Student: What is the target, and where does the antibody sit?

Tutor: It is a conserved domain protein from Desulfovibrionaceae, possibly just one domain of it. The antibody's heavy and light variable domains start out against a surface of strands and loops with a neighbouring helix. The structures and outcomes we discuss come from a model, so they are plausible predictions that no experiment has checked.

Student: Here is the target sequence: MLNRASLEGDVEARLRRLPIGHCLDLRTFKRNRSVCFHRTGADAYGVVEKGFHEESWEGLSLDEALRLLRTLLRREFPRSTKVRCYTLSSPDAADVNRMGHGAGRFGIAR

And the starting antibody, numbered sequentially along each chain: VH: EVQLQQSGAELVRPGSSVKISCKGSGYTFTSYAMNWVKQRPGQGLEWIGQIIPSFGSANYNGKFKGKATLTADKSSSTAYMQLSSLTSEDSAVYFCASLTLNIVVYKEFWGQGTSVTVSS VL: DIVLTQSPASLTVSLGQRATISCRASESVLGTSYSALHWYQQKPGQPPKLLIYRGSNLDSGIPARFSGSGSRTDFTLTINPVEADDVATYYCQQLYSRPYTFGGGTKLEIK

Here is the predicted structure of the unmutated complex.
């Protein structure tokens, strides 16, 4: 669980350290809405929004992903004081689509 | 079906500018980076830069900063590349390419190419 | 910038033989889960066509006689057996770090 007050800085630090191929999945406390980041290169990220809106973005730099994060937090997490944060393995790439169907979170692989 | 349709061949004079277009269809144009690639006759491929249409932000290969300007019109699903201060070195075929990123499956789609000839 | 060095610059093989094309990166392009290195085929007058993505994954619709191997800095595209339709120029590209550079290309010809 991450505190909403410092969330943007916490997410930035985690995205900079996120192994390439892995995902950082942000969820509401009820886990009914999510914003998931996939690091695809040194400064390349995909983003999947699942909640009040369902959209995806590809090929974003870190700076672009962080600008998008601000928008998506307001849109999907308007009243959240704490946010769930998971680091997920890339072998479960189909889980990004399953998360869009409410199937739960990615399995974490070593 | 994803399609990237580029504008037609250009014959232009040195020192002028040219603007070529790439219209995307069959996917969510605004969410995916549009890349531009240069290929001189009989030569290899060079990445020019990319733009994310929803943000209008572009990233450039430093070699092409000041030469290329990338823009996008979300309402027409069209990306543009303007080349300025043209010289014979700018004579090439220019491709647009979009990628659809998925953790499991990576896909790319390419435009047909636009020939630019700079001649005195 | 990551420099990709392809070898050989041109390659002539007989039909039915194996062709091997090398791409060496000046720095590692390996992420934790995959290498951000891709292989393309290009025929005259056409855009590049994706063959192999992320080091070793065969793109949809590409014949199994194409394969990719390697990691970090040293990558290989293998065509086995070579067929007449394979006459083309082959490029590697890295999408690890901007600018997304290409190798210099390898022209494949048949005896």
């Amino acid at each position: 669980m991450l505190n909403r007050a410092s969330l943007e800085g916490d997410v930035e630090a985690r995205l900079r350290r996120l192994p390439i191929g892995h995902c950082l999945d942000l969820r509401t406390f009820k886990r009914n809405r999510s914003v998931c980041f996939h690091r695809t290169g040194a400064d390349a990220y995909g983003v999947v929004e699942k909640g009040f809106h369902e959209e995806s973005w590809e090929g974003l730099s870190l700076d672009e992903a962080l600008r998008l994060l601000r928008t998506l937090l307001r849109r999907e997490f308007p009243r959240s004081t704490k946010v769930r944060c998971y680091t997920l393995s890339s072998p479960d790439a189909a889980d990004v689509n399953r998360m869009g169907h409410g199937a739960g979170r990615f399995g974490i692989a070593r | 079906e994803v399609q990237l349709q580029q504008s037609g061949a250009e014959l232009v004079r040195p020192g002028s500018s040219v603007k070529i277009s790439c219209k995307g269809s069959g996917y969510t144009f605004t969410s995916y980076a549009m890349n531009w690639v240069k290929q001189r006759p009989g030569q290899g491929l060079e990445w020019i830069g990319q733009i994310i249409p929803s943000f209008g932000s572009a990233n450039y290969n430093g070699k092409f900063k000041g030469k290329a300007t990338l823009t996008a019109d979300k309402s027409s699903s069209t990306a543009y590349m303007q080349l300025s201060s043209l010289t014979s070195e700018d004579s090439a075929v220019y491709f647009c390419a979009s990628l659809t990123l998925n953790i499991v499956v990576y896909k790319e789609f390419w435009g047909q190419g636009t020939s630019v000839t700079v001649s005195s | 910038d990551i420099v990709l060095t392809q070898s050989p610059a041109s390659l002539t093989v007989s039909l039915g033989q194996r062709a091997t094309i090398s791409c060496r990166a000046s720095e590692s392009v390996l992420g934790t889960s995959y290498s951000a290195l891709h292989w393309y085929q290009q025929k005259p007058g056409q855009p590049p066509k994706l063959l192999i993505y992320r080091g070793s994954n065969l793109d949809s619709g590409i014949p199994a006689r194409f394969s990719g191997s390697g990691s970090r800095t040293d990558f290989t595209l293998t065509i086995n057996p070579v067929e007449a339709d394979d006459v083309a120029t082959y490029y590697c590209q890295q999408l690890y770090s901007r600018p997304y550079t290409f190798g210099g290309g390898t022209k494949l010809e048949i005896k």

What happens with glutamine in place of heavy Ile52?

Tutor: That is predicted to be strongly advantageous. Isoleucine rests against target Leu60. Glutamine keeps that contact, reaches target Glu64 and hydrogen-bonds to the backbone of target Gly59. Its amide probably satisfies a polar group that isoleucine cannot, although the pose also shifts: heavy Ser54 gains a hydrogen bond to target Trp57, while heavy Ser31 loses its packing there and light Thr32 leaves target His22. This becomes the working design.

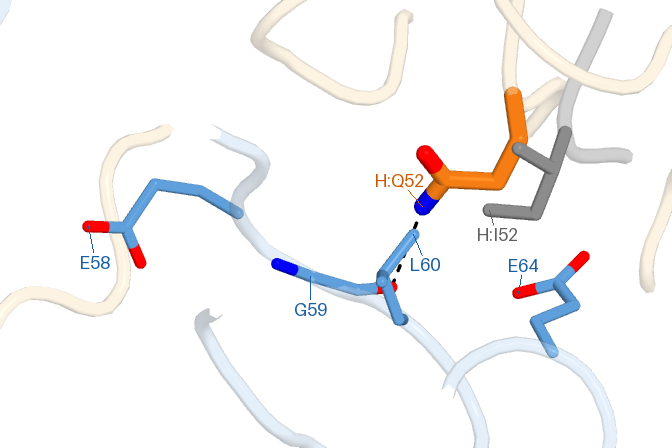
Glutamine (orange) in place of heavy Ile52 (gray), with target Glu58, Gly59, Leu60 and Glu64 in blue. Each close-up shows one of several predicted models, with close polar atoms joined by dashes; the text counts only contacts that most of the models share.

Student: And tyrosine in place of heavy Gln52?

Tutor: The prediction is severely damaging. Glutamine's contacts with target Gly59, Leu60 and Glu64 give way to a complex with no reliable placement, so the new contacts cannot be read. A rigid ring may be too bulky here. Gln52 stays.

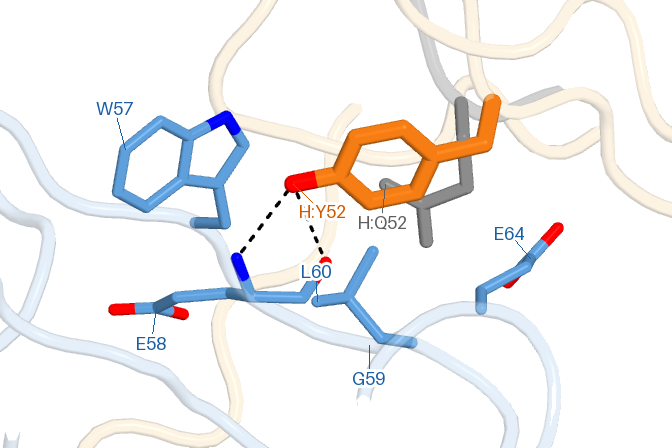
Tyrosine in place of heavy Gln52, with target Trp57, Glu58, Gly59, Leu60 and Glu64.

Student: What about leucine in place of heavy Ser54?

Tutor: It is predicted to be advantageous. Serine's hydrogen bond to target Trp57 goes, and leucine only grazes that residue and target Leu68. The pose moves, costing heavy Phe55 its contact with target Leu60 and light Arg98 its hydrogen bond to target Gly59. Those hydrophobic neighbours may prefer a nonpolar side chain, but such faint contacts hardly explain the gain. Leu54 joins the working design.

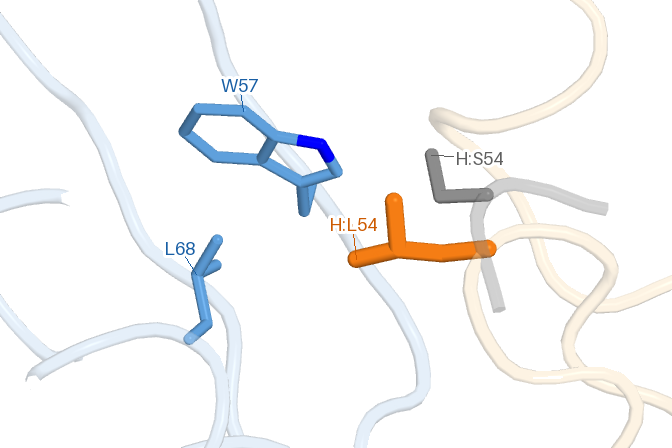
Leucine in place of heavy Ser54, with target Trp57 and Leu68.

Student: How does leucine in place of light Tyr34 fare?

Tutor: It should be tolerated, with no clear change. Both side chains lie against target Gly21, and leucine adds target Thr40. Other contacts rearrange: heavy Ile103 and light Ser33 gain hydrogen bonds, while heavy Asn102 leaves target Glu58. The aromatic ring seems dispensable, but the working design keeps it.

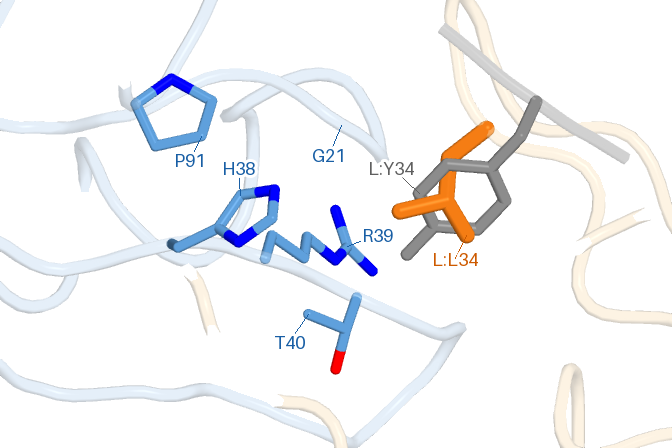
Leucine in place of light Tyr34, with target Gly21, His38, Thr40 and Pro91.

Student: And leucine in place of light Ala36?

Tutor: This variant is predicted to be advantageous. Alanine has no consistent contact with the target, whereas leucine just reaches target Ile20, Thr40 and Gly41. Heavy Leu54 also settles against target Leu68, and light Tyr96 against target Ala42. The larger side chain may fill spare room and help seat the rest of the interface. It is carried forward.

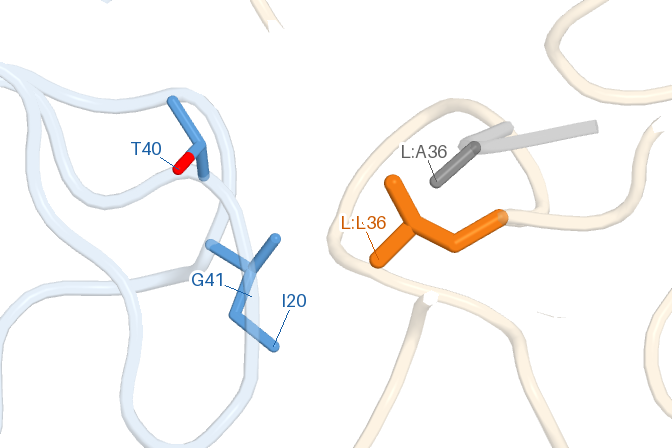
Leucine in place of light Ala36, with target Ile20, Thr40 and Gly41.

Student: What does tyrosine in place of heavy Val105 do?

Tutor: The model predicts it is tolerated, without benefit. Valine packs against Arg110, the target's terminal residue, while tyrosine finds no lasting partner. That contact apparently contributes little. Val105 remains.

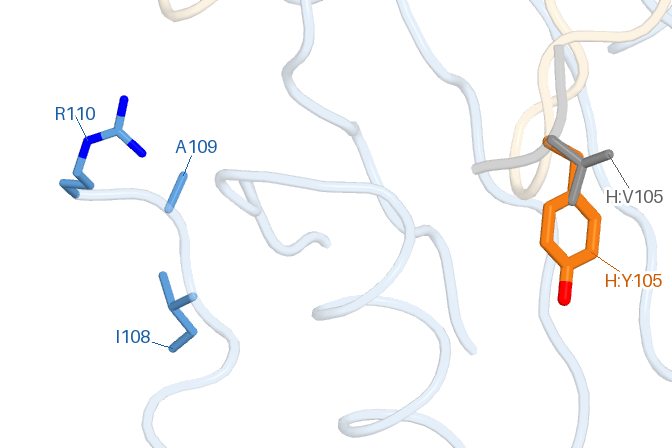
Tyrosine in place of heavy Val105, with target Ile108, Ala109 and Arg110.

Student: Alanine in place of heavy Phe55?

Tutor: That substitution is predicted to be damaging. In the working design, the ring lies along the target helix at Glu64, Arg67 and Leu68. Alanine merely brushes Arg67, and although light Arg98 regains its hydrogen bond to target Gly59, this does not compensate. The ring probably matters because it covers the leucine and the nonpolar stems of the charged residues. We keep Phe55.

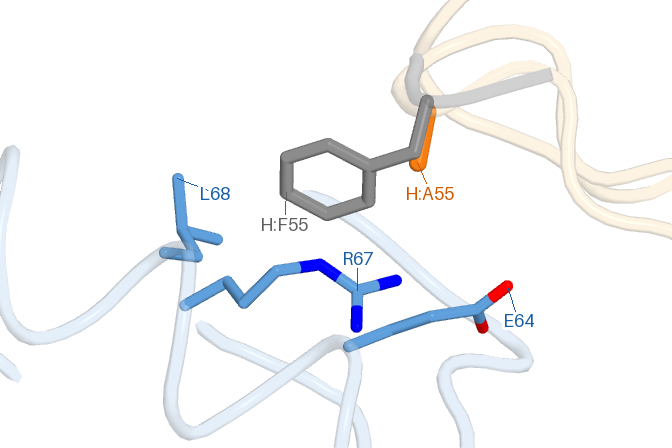
Alanine in place of heavy Phe55, with target Glu64, Arg67 and Leu68.

Student: How about tryptophan in place of heavy Leu101?

Tutor: It is expected to be tolerated, leaving the design about level. Leucine sits at the edge of contact with target Thr40 and Ala44, and tryptophan presses more fully on Thr40. There seems to be room for bulk but no reward for it, so Leu101 stays.

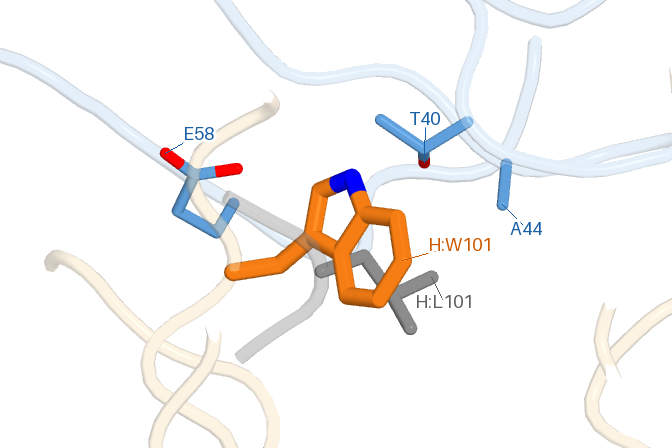
Tryptophan in place of heavy Leu101, with target Thr40, Ala44 and Glu58.

Student: And arginine in place of heavy Ile103?

Tutor: This is predicted to be tolerated and essentially neutral. Isoleucine packs against target His38 and Pro91. Arginine gives up both and only skims target Arg105, while light Thr32 regains target His22. Either that recovery offsets the loss or the original packing matters little. The working design retains Ile103.

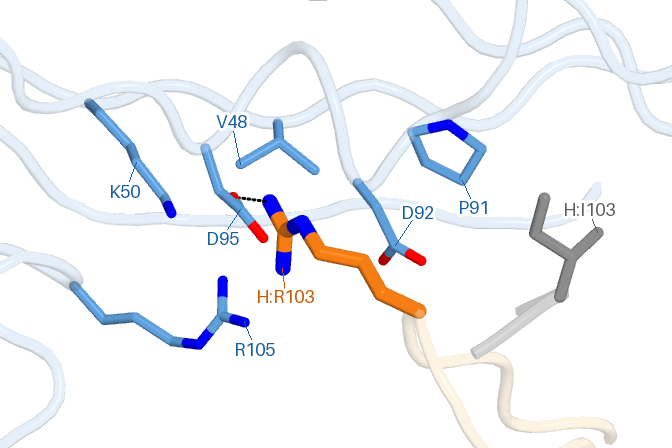
Arginine in place of heavy Ile103, with the old binder overlaid on the new pose and target Pro91, Asp92, Asp95 and Arg105 shown.

Student: What comes of valine in place of heavy Leu54?

Tutor: Little changes, as it is predicted to be tolerated. Leucine by now packs against target Trp57 and Leu68, and the shorter valine keeps only Trp57. Meanwhile, heavy Gln52 and light Arg98 recover hydrogen bonds to the backbone of target Gly59, perhaps balancing the loss. Leu54 is retained.

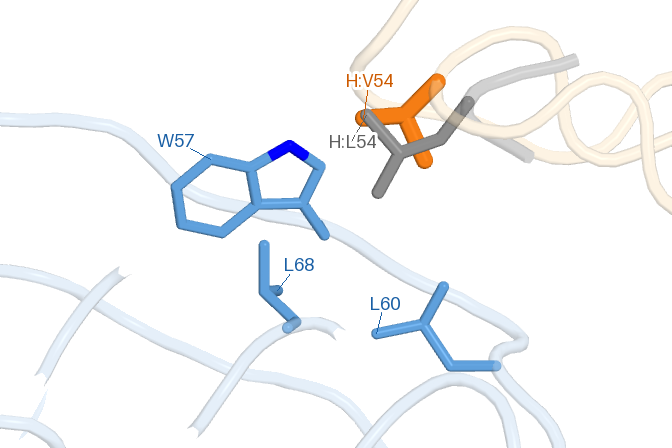
Valine in place of heavy Leu54, with target Trp57, Leu60 and Leu68.

Student: And isoleucine in place of heavy Leu54?

Tutor: It too is predicted to be tolerated, with no gain. Like valine, it holds target Trp57, loses target Leu68 and restores the same hydrogen bonds. This suggests that nonpolar character beside Trp57 matters more than exact shape. The working design is unchanged.

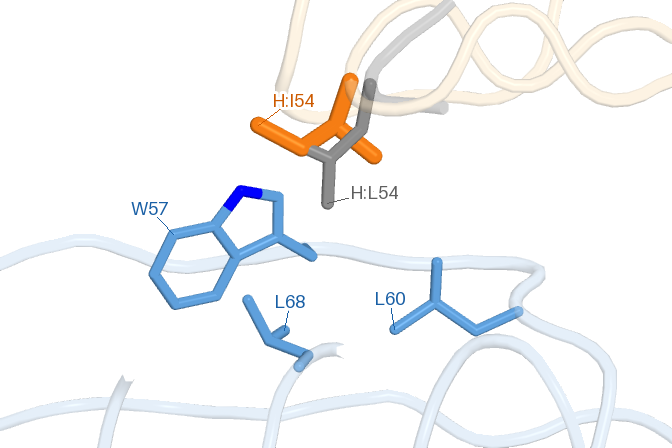
Isoleucine in place of heavy Leu54, with target Trp57, Leu60 and Leu68.

Student: What about aspartate in place of heavy Thr100?

Tutor: The prediction is that it is tolerated, making no real difference. Threonine scarcely meets target Glu58, while aspartate lies against it in a shifted pose. Neighbouring negative charges might be expected to repel, and the contacts do not explain why no penalty appears. Thr100 stays.

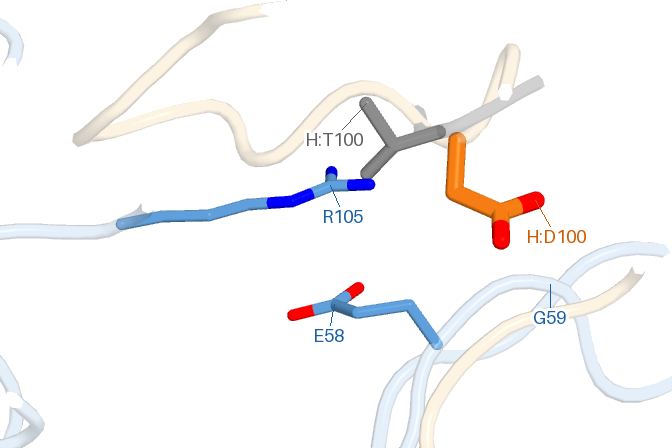
Aspartate in place of heavy Thr100, with target Glu58, Gly59 and Arg105.

Student: Aspartate in place of heavy Val104?

Tutor: This variant comes out about even and is predicted to be tolerated. Valine rests on target Arg105. Aspartate could in principle pair with that arginine, but the pose shifts and it makes no stable contact. An opposite charge nearby does not guarantee a salt bridge. We keep Val104.

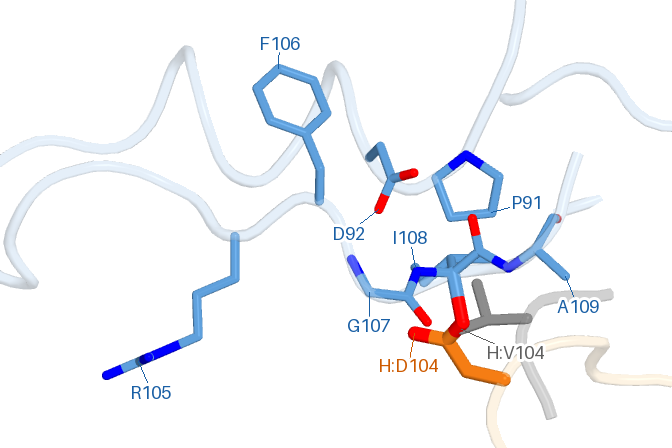
Aspartate in place of heavy Val104, with target Pro91, Asp92 and the loop from Arg105 to Ala109.

Student: And asparagine in place of heavy Thr100?

Tutor: It is predicted to be tolerated, neither helping nor hurting. The pose moves, but asparagine, like threonine, only grazes target Glu58. The position appears indifferent among these small polar side chains, and threonine remains.

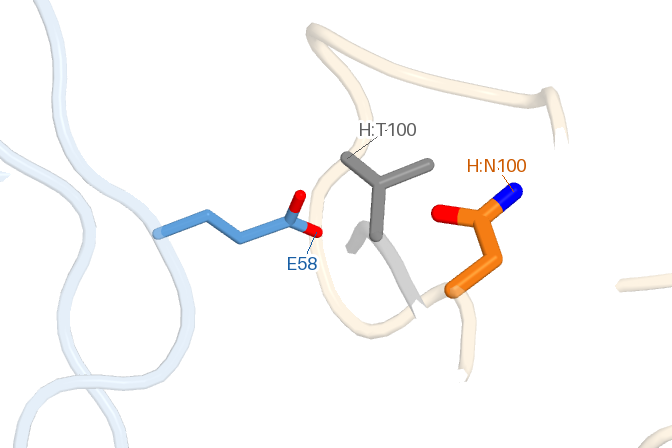
Asparagine in place of heavy Thr100, with the old binder overlaid on the new pose and target Glu58 shown.

Student: Which design is best overall?

Tutor: The one carrying heavy Gln52, heavy Leu54 and light Leu36. It is predicted to be far better than the start, with a confidently modelled interface.

Its sequence is: VH: EVQLQQSGAELVRPGSSVKISCKGSGYTFTSYAMNWVKQRPGQGLEWIGQIQPLFGSANYNGKFKGKATLTADKSSSTAYMQLSSLTSEDSAVYFCASLTLNIVVYKEFWGQGTSVTVSS VL: DIVLTQSPASLTVSLGQRATISCRASESVLGTSYSLLHWYQQKPGQPPKLLIYRGSNLDSGIPARFSGSGSRTDFTLTINPVEADDVATYYCQQLYSRPYTFGGGTKLEIK

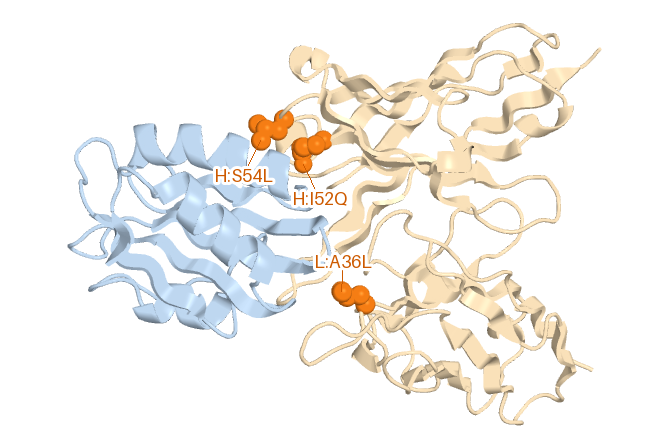
The final complex, with the target pale blue, the binder pale orange and the side chains that differ from the start as orange spheres.

Student: So what does this target want from a binder?

Tutor: The predictions favor glutamine at heavy 52, lying against target Leu60 and Glu64 and hydrogen-bonding to the nearby backbone, at Glu58 in the final model. They favor a branched nonpolar residue at heavy 54 beside target Trp57, phenylalanine at heavy 55 along the helix, and leucine over alanine at light 36.

Other modelled contacts persist from the start, though no substitution tests them. Heavy Ser31 hydrogen-bonds to target Ser56 and Glu58, and heavy Ser57 to target Glu64. Light Thr32 and Tyr96 pair with the backbone of target Ile20 and Ala42 respectively, and light Arg98 forms a salt bridge with target Asp43.

Light 34 and heavy 100, 101, 103, 104 and 105 accept the substitutions tried without improving. What the predictions warn against is a bulky ring such as tyrosine at heavy 52, and stripping the ring from heavy 55.